# A nanobody against the strand and helix of PHLDB1

The binder covers a patch of human PHLDB1 (pleckstrin homology-like domain family B member 1) where a strand runs beside a helix, offering exposed backbone, hydrophobic side chains and several charges. All structures and binding effects described here are computed predictions, not laboratory measurements.

Target sequence: SKVCRGYLVKMGGKIKSWKKRWFVFDRLKRTLSYYVDKHETKLKGVIYFQAIEEVYYDHLRSAAKKRFFRFTMVTESPNPALTFCVKTHDRLYYMVAPSAEAMRIWMDVIVTGAE

Starting nanobody: EVQLVESGGGLVQPGGSLRLSCAASGFDFDLYWMSWVRQAPGKGLEWIGRIRNHGSTNYNPSLKSLVTISRDNSKNTLYLQMNSLRAEDTATYYCARDLKMIKNPKTGETTWYMDVWGQGTTVTVSS

In silico complex, binder last:
């Protein structure tokens, strides 16, 4: 519960495609970092707990009612049922868990870290 | 259709106990955190507590000694056990699906937006 590691699929920031990233949640450092792969040698980004504004389950259809650009991004998820979102000050992260069990774990750690 | 249906309400004497049930359908219940909320006649909504998908709970501190929330993911059912009931516990009790955690950027306080609610079940505590 202090550290959680694993692959999630996320929408890329600059190039808008779904990418597999190795995520590291660290409760002591208060970060959610992601790397190219499990060797943790190339950091691609860091989400600081204090920057997290929202964490939510993504059911795609409700997003269409509020934001055009979010609607477009959400409809492209490879597995909408296992997609969740983390909103920070400057970015909306779309993440897809590899299983229902993984999604339950990642939602729990990220929400409790951001609280 | 996403649906939550509460049951188990009724008349109970002060000091009594009651277990409420919430049957969920139309969505993957075990992925979601769930809440119980109540509304006494003429009053606003009062959050009772929340249960995570793995079974750990957070309670309203003023109600913590009176309530226990549990879930059976194999039956898609959420439960609220209430003990030592008082007249002030008379209310309509709702289950709700927690959709979105929202953190206030200035204070750091968190709230949840609950997108699906049941119709409620009424508990009356009276002699």

Numbering is sequential along each chain, not by an antibody scheme. Target residues are labelled as such; all others are the binder's. Each step alters the template, the best design so far.

## CDR3 and its neighbouring loops

Q: Compare Asn53→Glu/Lys103→His with the starting template: which is predicted to bind more tightly?

A: The template, by far. In CDR2, Asn53 rests against target Arg104, while Lys103 in CDR3 hydrogen-bonds to the backbone of target Phe49, Glu53 and Ala114. The variant cannot be placed reliably, and neither change can be blamed alone.

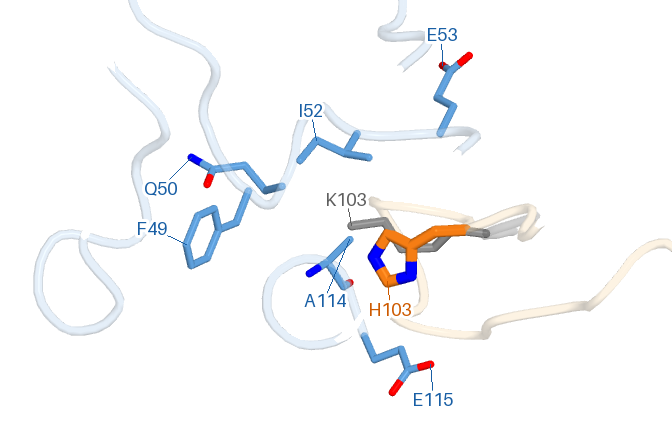
Lys103→His beside target Phe49, Glu53 and Ala114, with the old side chain gray, the new one orange and target residues blue. Only one of the repeated predictions is pictured each time, with dashes for its possible hydrogen bonds; the text counts only contacts that most of the models share.

Q: Does Asn53→Asp affect predicted binding?

A: It seems to: binding weakens sharply. No dependable arrangement emerges. An acid might appear to suit target Arg104, but target Asp108 lies one helical turn away and may repel it.

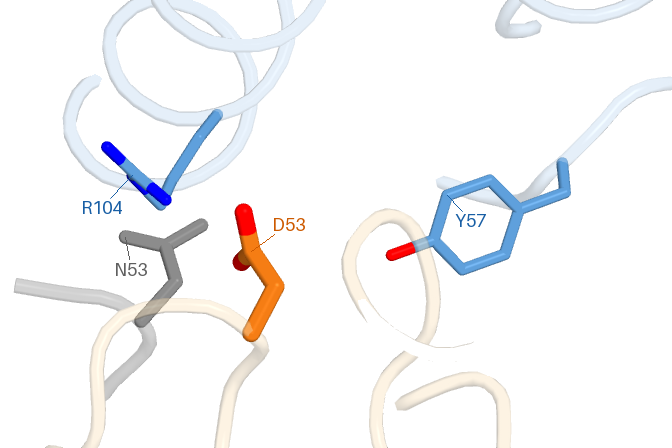
Asn53→Asp with target Tyr57 and Arg104.

Q: Would Tyr32→Phe/Lys103→Phe make a stronger or weaker candidate?

A: Much weaker, the prediction suggests. Tyr32 in CDR1, which leans on target Tyr57, loses its hydroxyl, and position 103 loses an amine suited to backbone carbonyls. With the binding mode uncertain, their contributions stay unresolved.

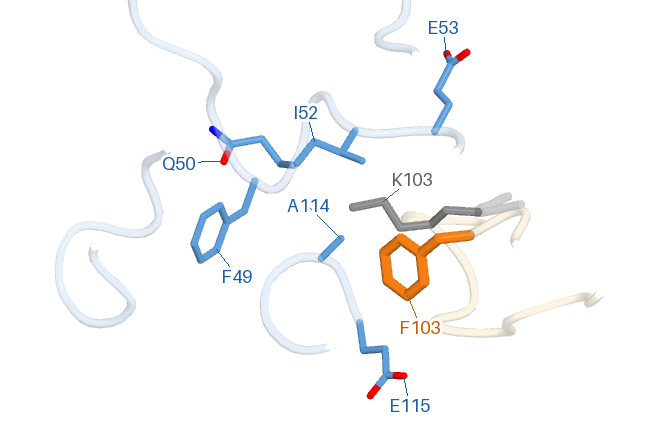
Lys103→Phe with target Phe49, Glu53 and Ala114.

Q: I'm considering ordering Asn53→Thr/Met101→Phe. Is it expected to bind better or worse than the template?

A: Far better, and it becomes the template. Thr53 keeps the contact with target Arg104 and adds a hydrogen bond to target Asp108. In CDR3, Phe101 preserves methionine's backbone bond to target Val55 and its packing against target Val55 and Val111. The ring also reaches target Ala114 and Glu115, although Thr110 loses touch with the latter. Either the new bond or the broader packing could explain the gain.

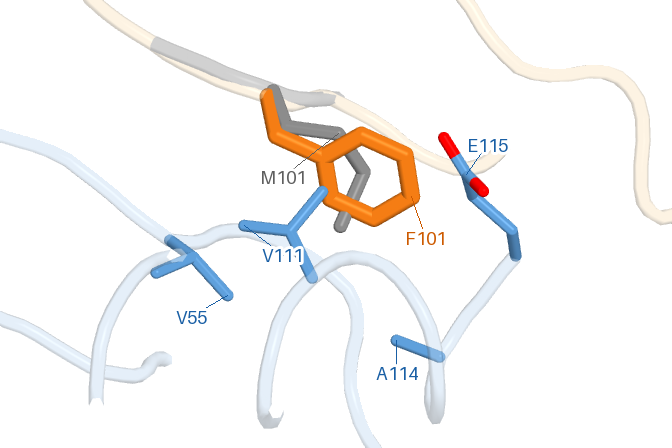
Met101→Phe with target Val55, Val111, Ala114 and Glu115.

Q: Which is modelled to bind more tightly, Lys103→Met or the new template?

A: The template, by a wide margin; the variant has no trustworthy placement. Methionine is long and flexible like lysine, but its side chain cannot donate hydrogen bonds to the backbone of target Phe49 and Ala114. This single change suggests that the charged tip matters.

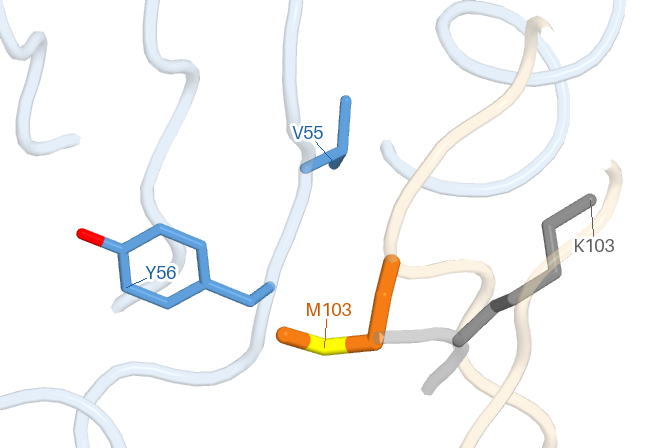
Lys103→Met, with the old binder laid onto the new pose, alongside target Val55 and Tyr56.

Q: Does Arg97→Trp alter the computed binding?

A: Apparently so: it weakens greatly. Arg97, at the base of CDR3, has no consistent target partner. Tryptophan touches target Ser62 and Tyr32 gains a hydrogen bond to target Arg61, but Leu31 loses its packing against target Arg104. The bulky ring may shift how the loops sit.

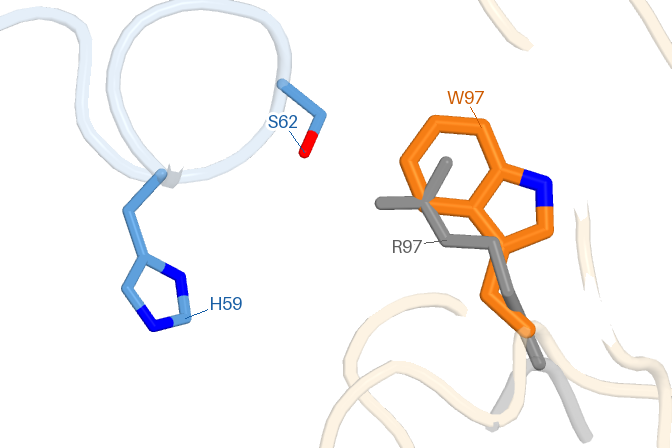
Arg97→Trp with target His59 and Ser62.

Q: Is Phe101→Met/Pro105→Arg a stronger or weaker candidate?

A: Far weaker in prediction, with no convincing bound arrangement. It removes the ring spanning the target's strand and helix, along with a proline that only grazes target Glu53 but may stiffen CDR3. Either loss could contribute.

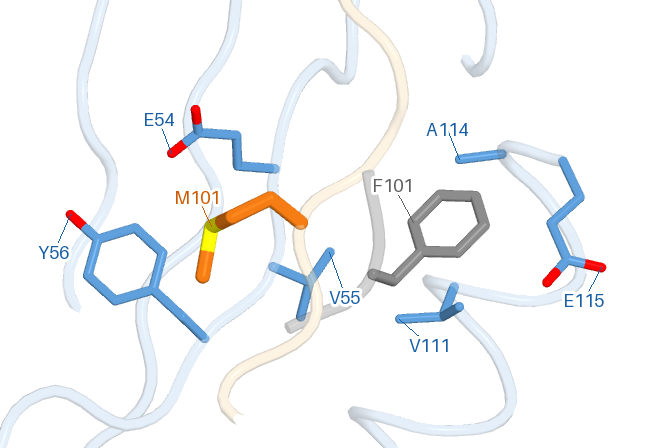
Phe101→Met with target Val55, Val111, Ala114 and Glu115.

## CDR2 along the helix

Q: Before I order Arg52→Tyr, should I expect better or worse binding?

A: Better, and Tyr52 joins the template. Arg52 touches target Thr112 and forms a salt bridge with target Glu115. Tyrosine keeps the first contact, replaces the bridge with a hydrogen bond and also covers target Val111, so its ring and hydroxyl plausibly suit this partly hydrophobic spot. Elsewhere, Thr53 gains a bond to the backbone of target Arg104, and Trp112 meets target Glu115.

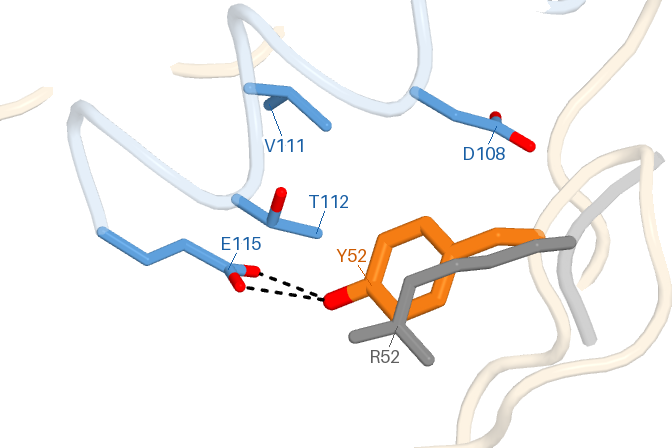
Arg52→Tyr with target Asp108, Val111, Thr112 and Glu115.

Q: Compare Asn58→Arg with the template: which has the tighter predicted binding?

A: Neither; they look equivalent, so Asn58 stays. Arginine turns a glancing contact with target Glu115 into a salt bridge, while His54 shifts its packing from target Arg104 and Ile105 to target Asp108. The bridge may only repay the cost of displacing water and ordering a long side chain.

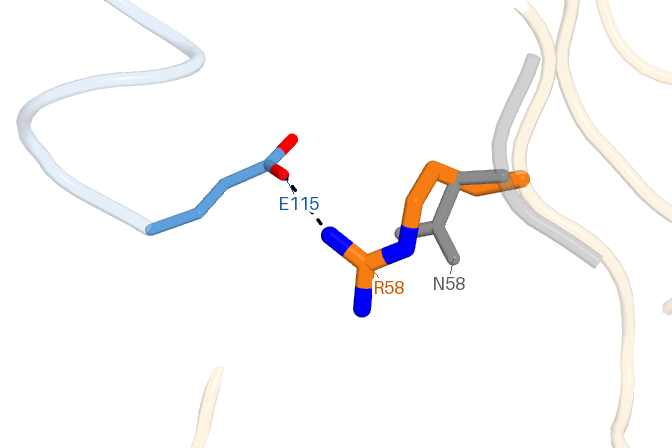
Asn58→Arg with target Glu115.

Q: Does His54→Gln affect modelled binding?

A: It doesn't appear to, and the template stands. His54 hydrogen-bonds to target Glu101, Arg104 and Asp108 and lies against target Arg104 and Ile105. Glutamine retains only the bond from its backbone to target Asp108. New contacts from Arg97, Leu99 and Ile102 may compensate, or the histidine's bonds may be worth little.

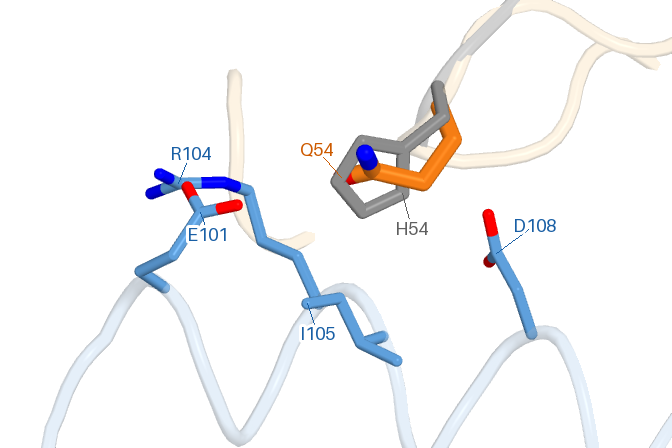
His54→Gln with target Glu101, Arg104, Ile105 and Asp108.

## Across the helix and strand

Q: Would His54→Arg/Leu99→Ile be a stronger or weaker candidate?

A: Stronger, by prediction, and both changes enter the template. Arg54 gives up histidine's side-chain hydrogen bonds for a salt bridge with target Asp108, still touching target Ile105. Ile99 keeps leucine's backbone bond and packing with target Tyr57 but leaves target His59. Asn58 also gains a bond to target Glu115, and Ile102 meets target Glu54. Charge pairing is a plausible cause, though neither change is tested alone.

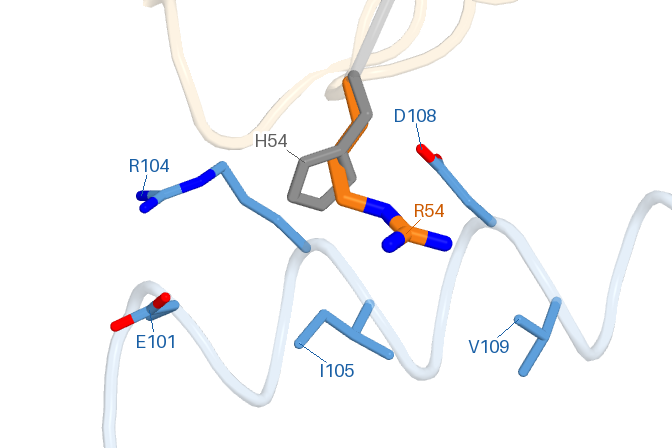
His54→Arg with target Arg104, Ile105 and Asp108.

Q: I'm weighing an order for Ile99→Val/Ile102→Tyr. Is its predicted binding better or worse?

A: About the same, so neither change is kept. Val99 still holds target Tyr57 and adds target Leu60, while Tyr102 rests on target Glu54 as isoleucine does. Any benefit may be offset as Lys100 nears the similarly charged target Arg61 and hydrogen bonds to target Glu115 and Phe49 disappear.

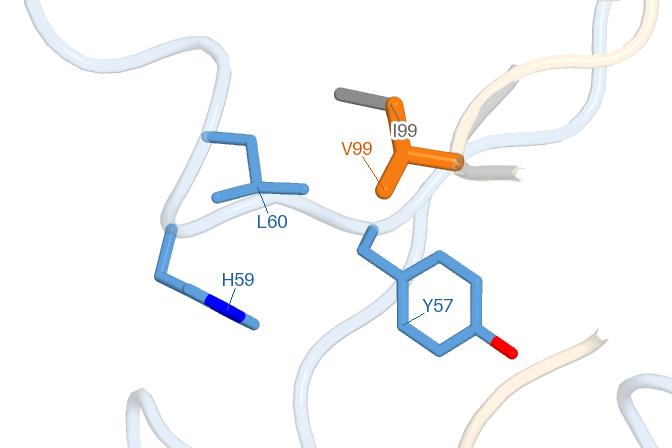
Ile99→Val with target Tyr57, His59 and Leu60.

Q: Between Tyr52→Ala and the template, which is computed to bind more tightly?

A: The template. Alanine touches target Asp108 but gives up tyrosine's contacts with target Val111, Thr112 and Glu115, and Trp33 loses its hold on target Tyr57. A new salt bridge from Arg50 to target Glu115 seemingly cannot replace the ring.

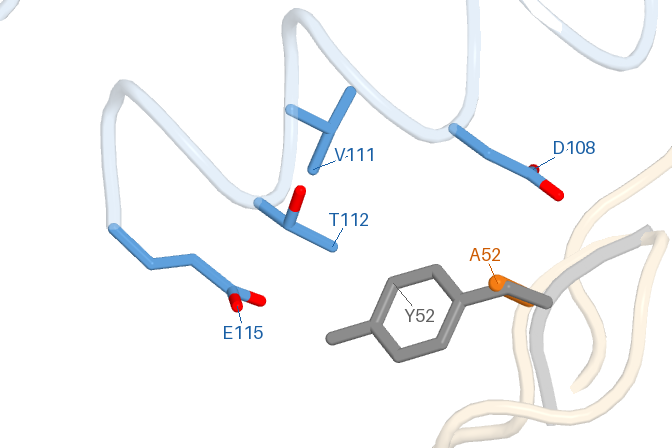
Tyr52→Ala with target Asp108, Val111, Thr112 and Glu115.

Q: Does Lys100→His/Lys103→Ile influence predicted binding?

A: It seems to: binding weakens, and the template stands. His100 trades a salt bridge with target Glu54 for hydrogen bonds to target Glu54 and Arg61, still lying against target Tyr56. Ile103 keeps the backbone pairing with target Glu53 but loses the bonds to target Phe49 and Ala114. That loss fits the earlier replacements of Lys103, although His100 may share responsibility.

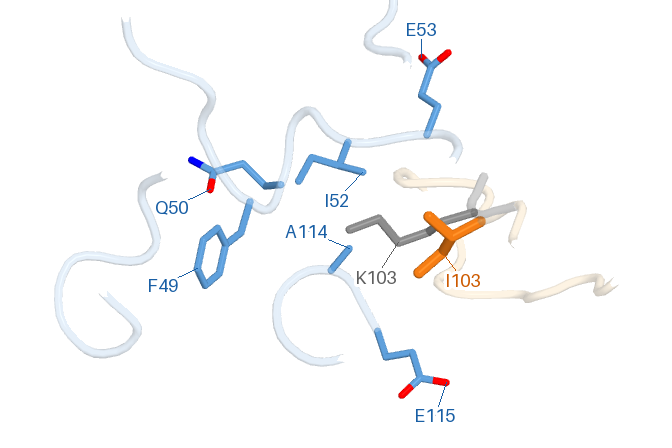
Lys103→Ile with target Phe49, Glu53, Ala114 and Glu115.

## The whole interface

The best-ranked design carries Arg52→Tyr/Asn53→Thr/His54→Arg/Leu99→Ile/Met101→Phe. It is predicted to bind far better than the start, with a confidently modelled interface.

Final sequence: EVQLVESGGGLVQPGGSLRLSCAASGFDFDLYWMSWVRQAPGKGLEWIGRIYTRGSTNYNPSLKSLVTISRDNSKNTLYLQMNSLRAEDTATYYCARDIKFIKNPKTGETTWYMDVWGQGTTVTVSS

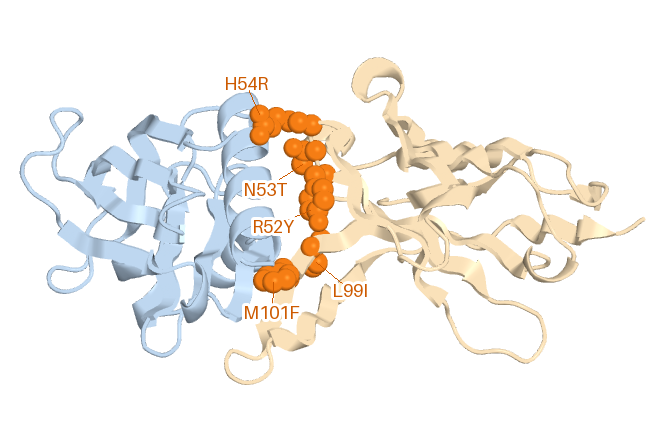
The final complex, with the target pale blue, the binder pale orange and side chains that differ from the start as orange spheres.

Along the strand, the predictions favor backbone pairing from binder positions 99, 101 and 103 to target Tyr57, Val55 and Glu53. Position 103 appears to need lysine: every variant replacing it fares worse, though only methionine is tested alone. Position 99 accepts branched hydrophobic residues, and phenylalanine at 101, favored together with Thr53, spans strand and helix.

Along the helix, where Leu31, Trp33 and Trp112 supply packing, the predictions favor tyrosine at 52. Less certainly, because they arrive in paired changes, they favor a small hydroxyl side chain at 53 and arginine at 54, both facing target Asp108. They argue against an acid at 53, tryptophan at 97 and alanine at 52, and against assuming that an extra salt bridge always helps.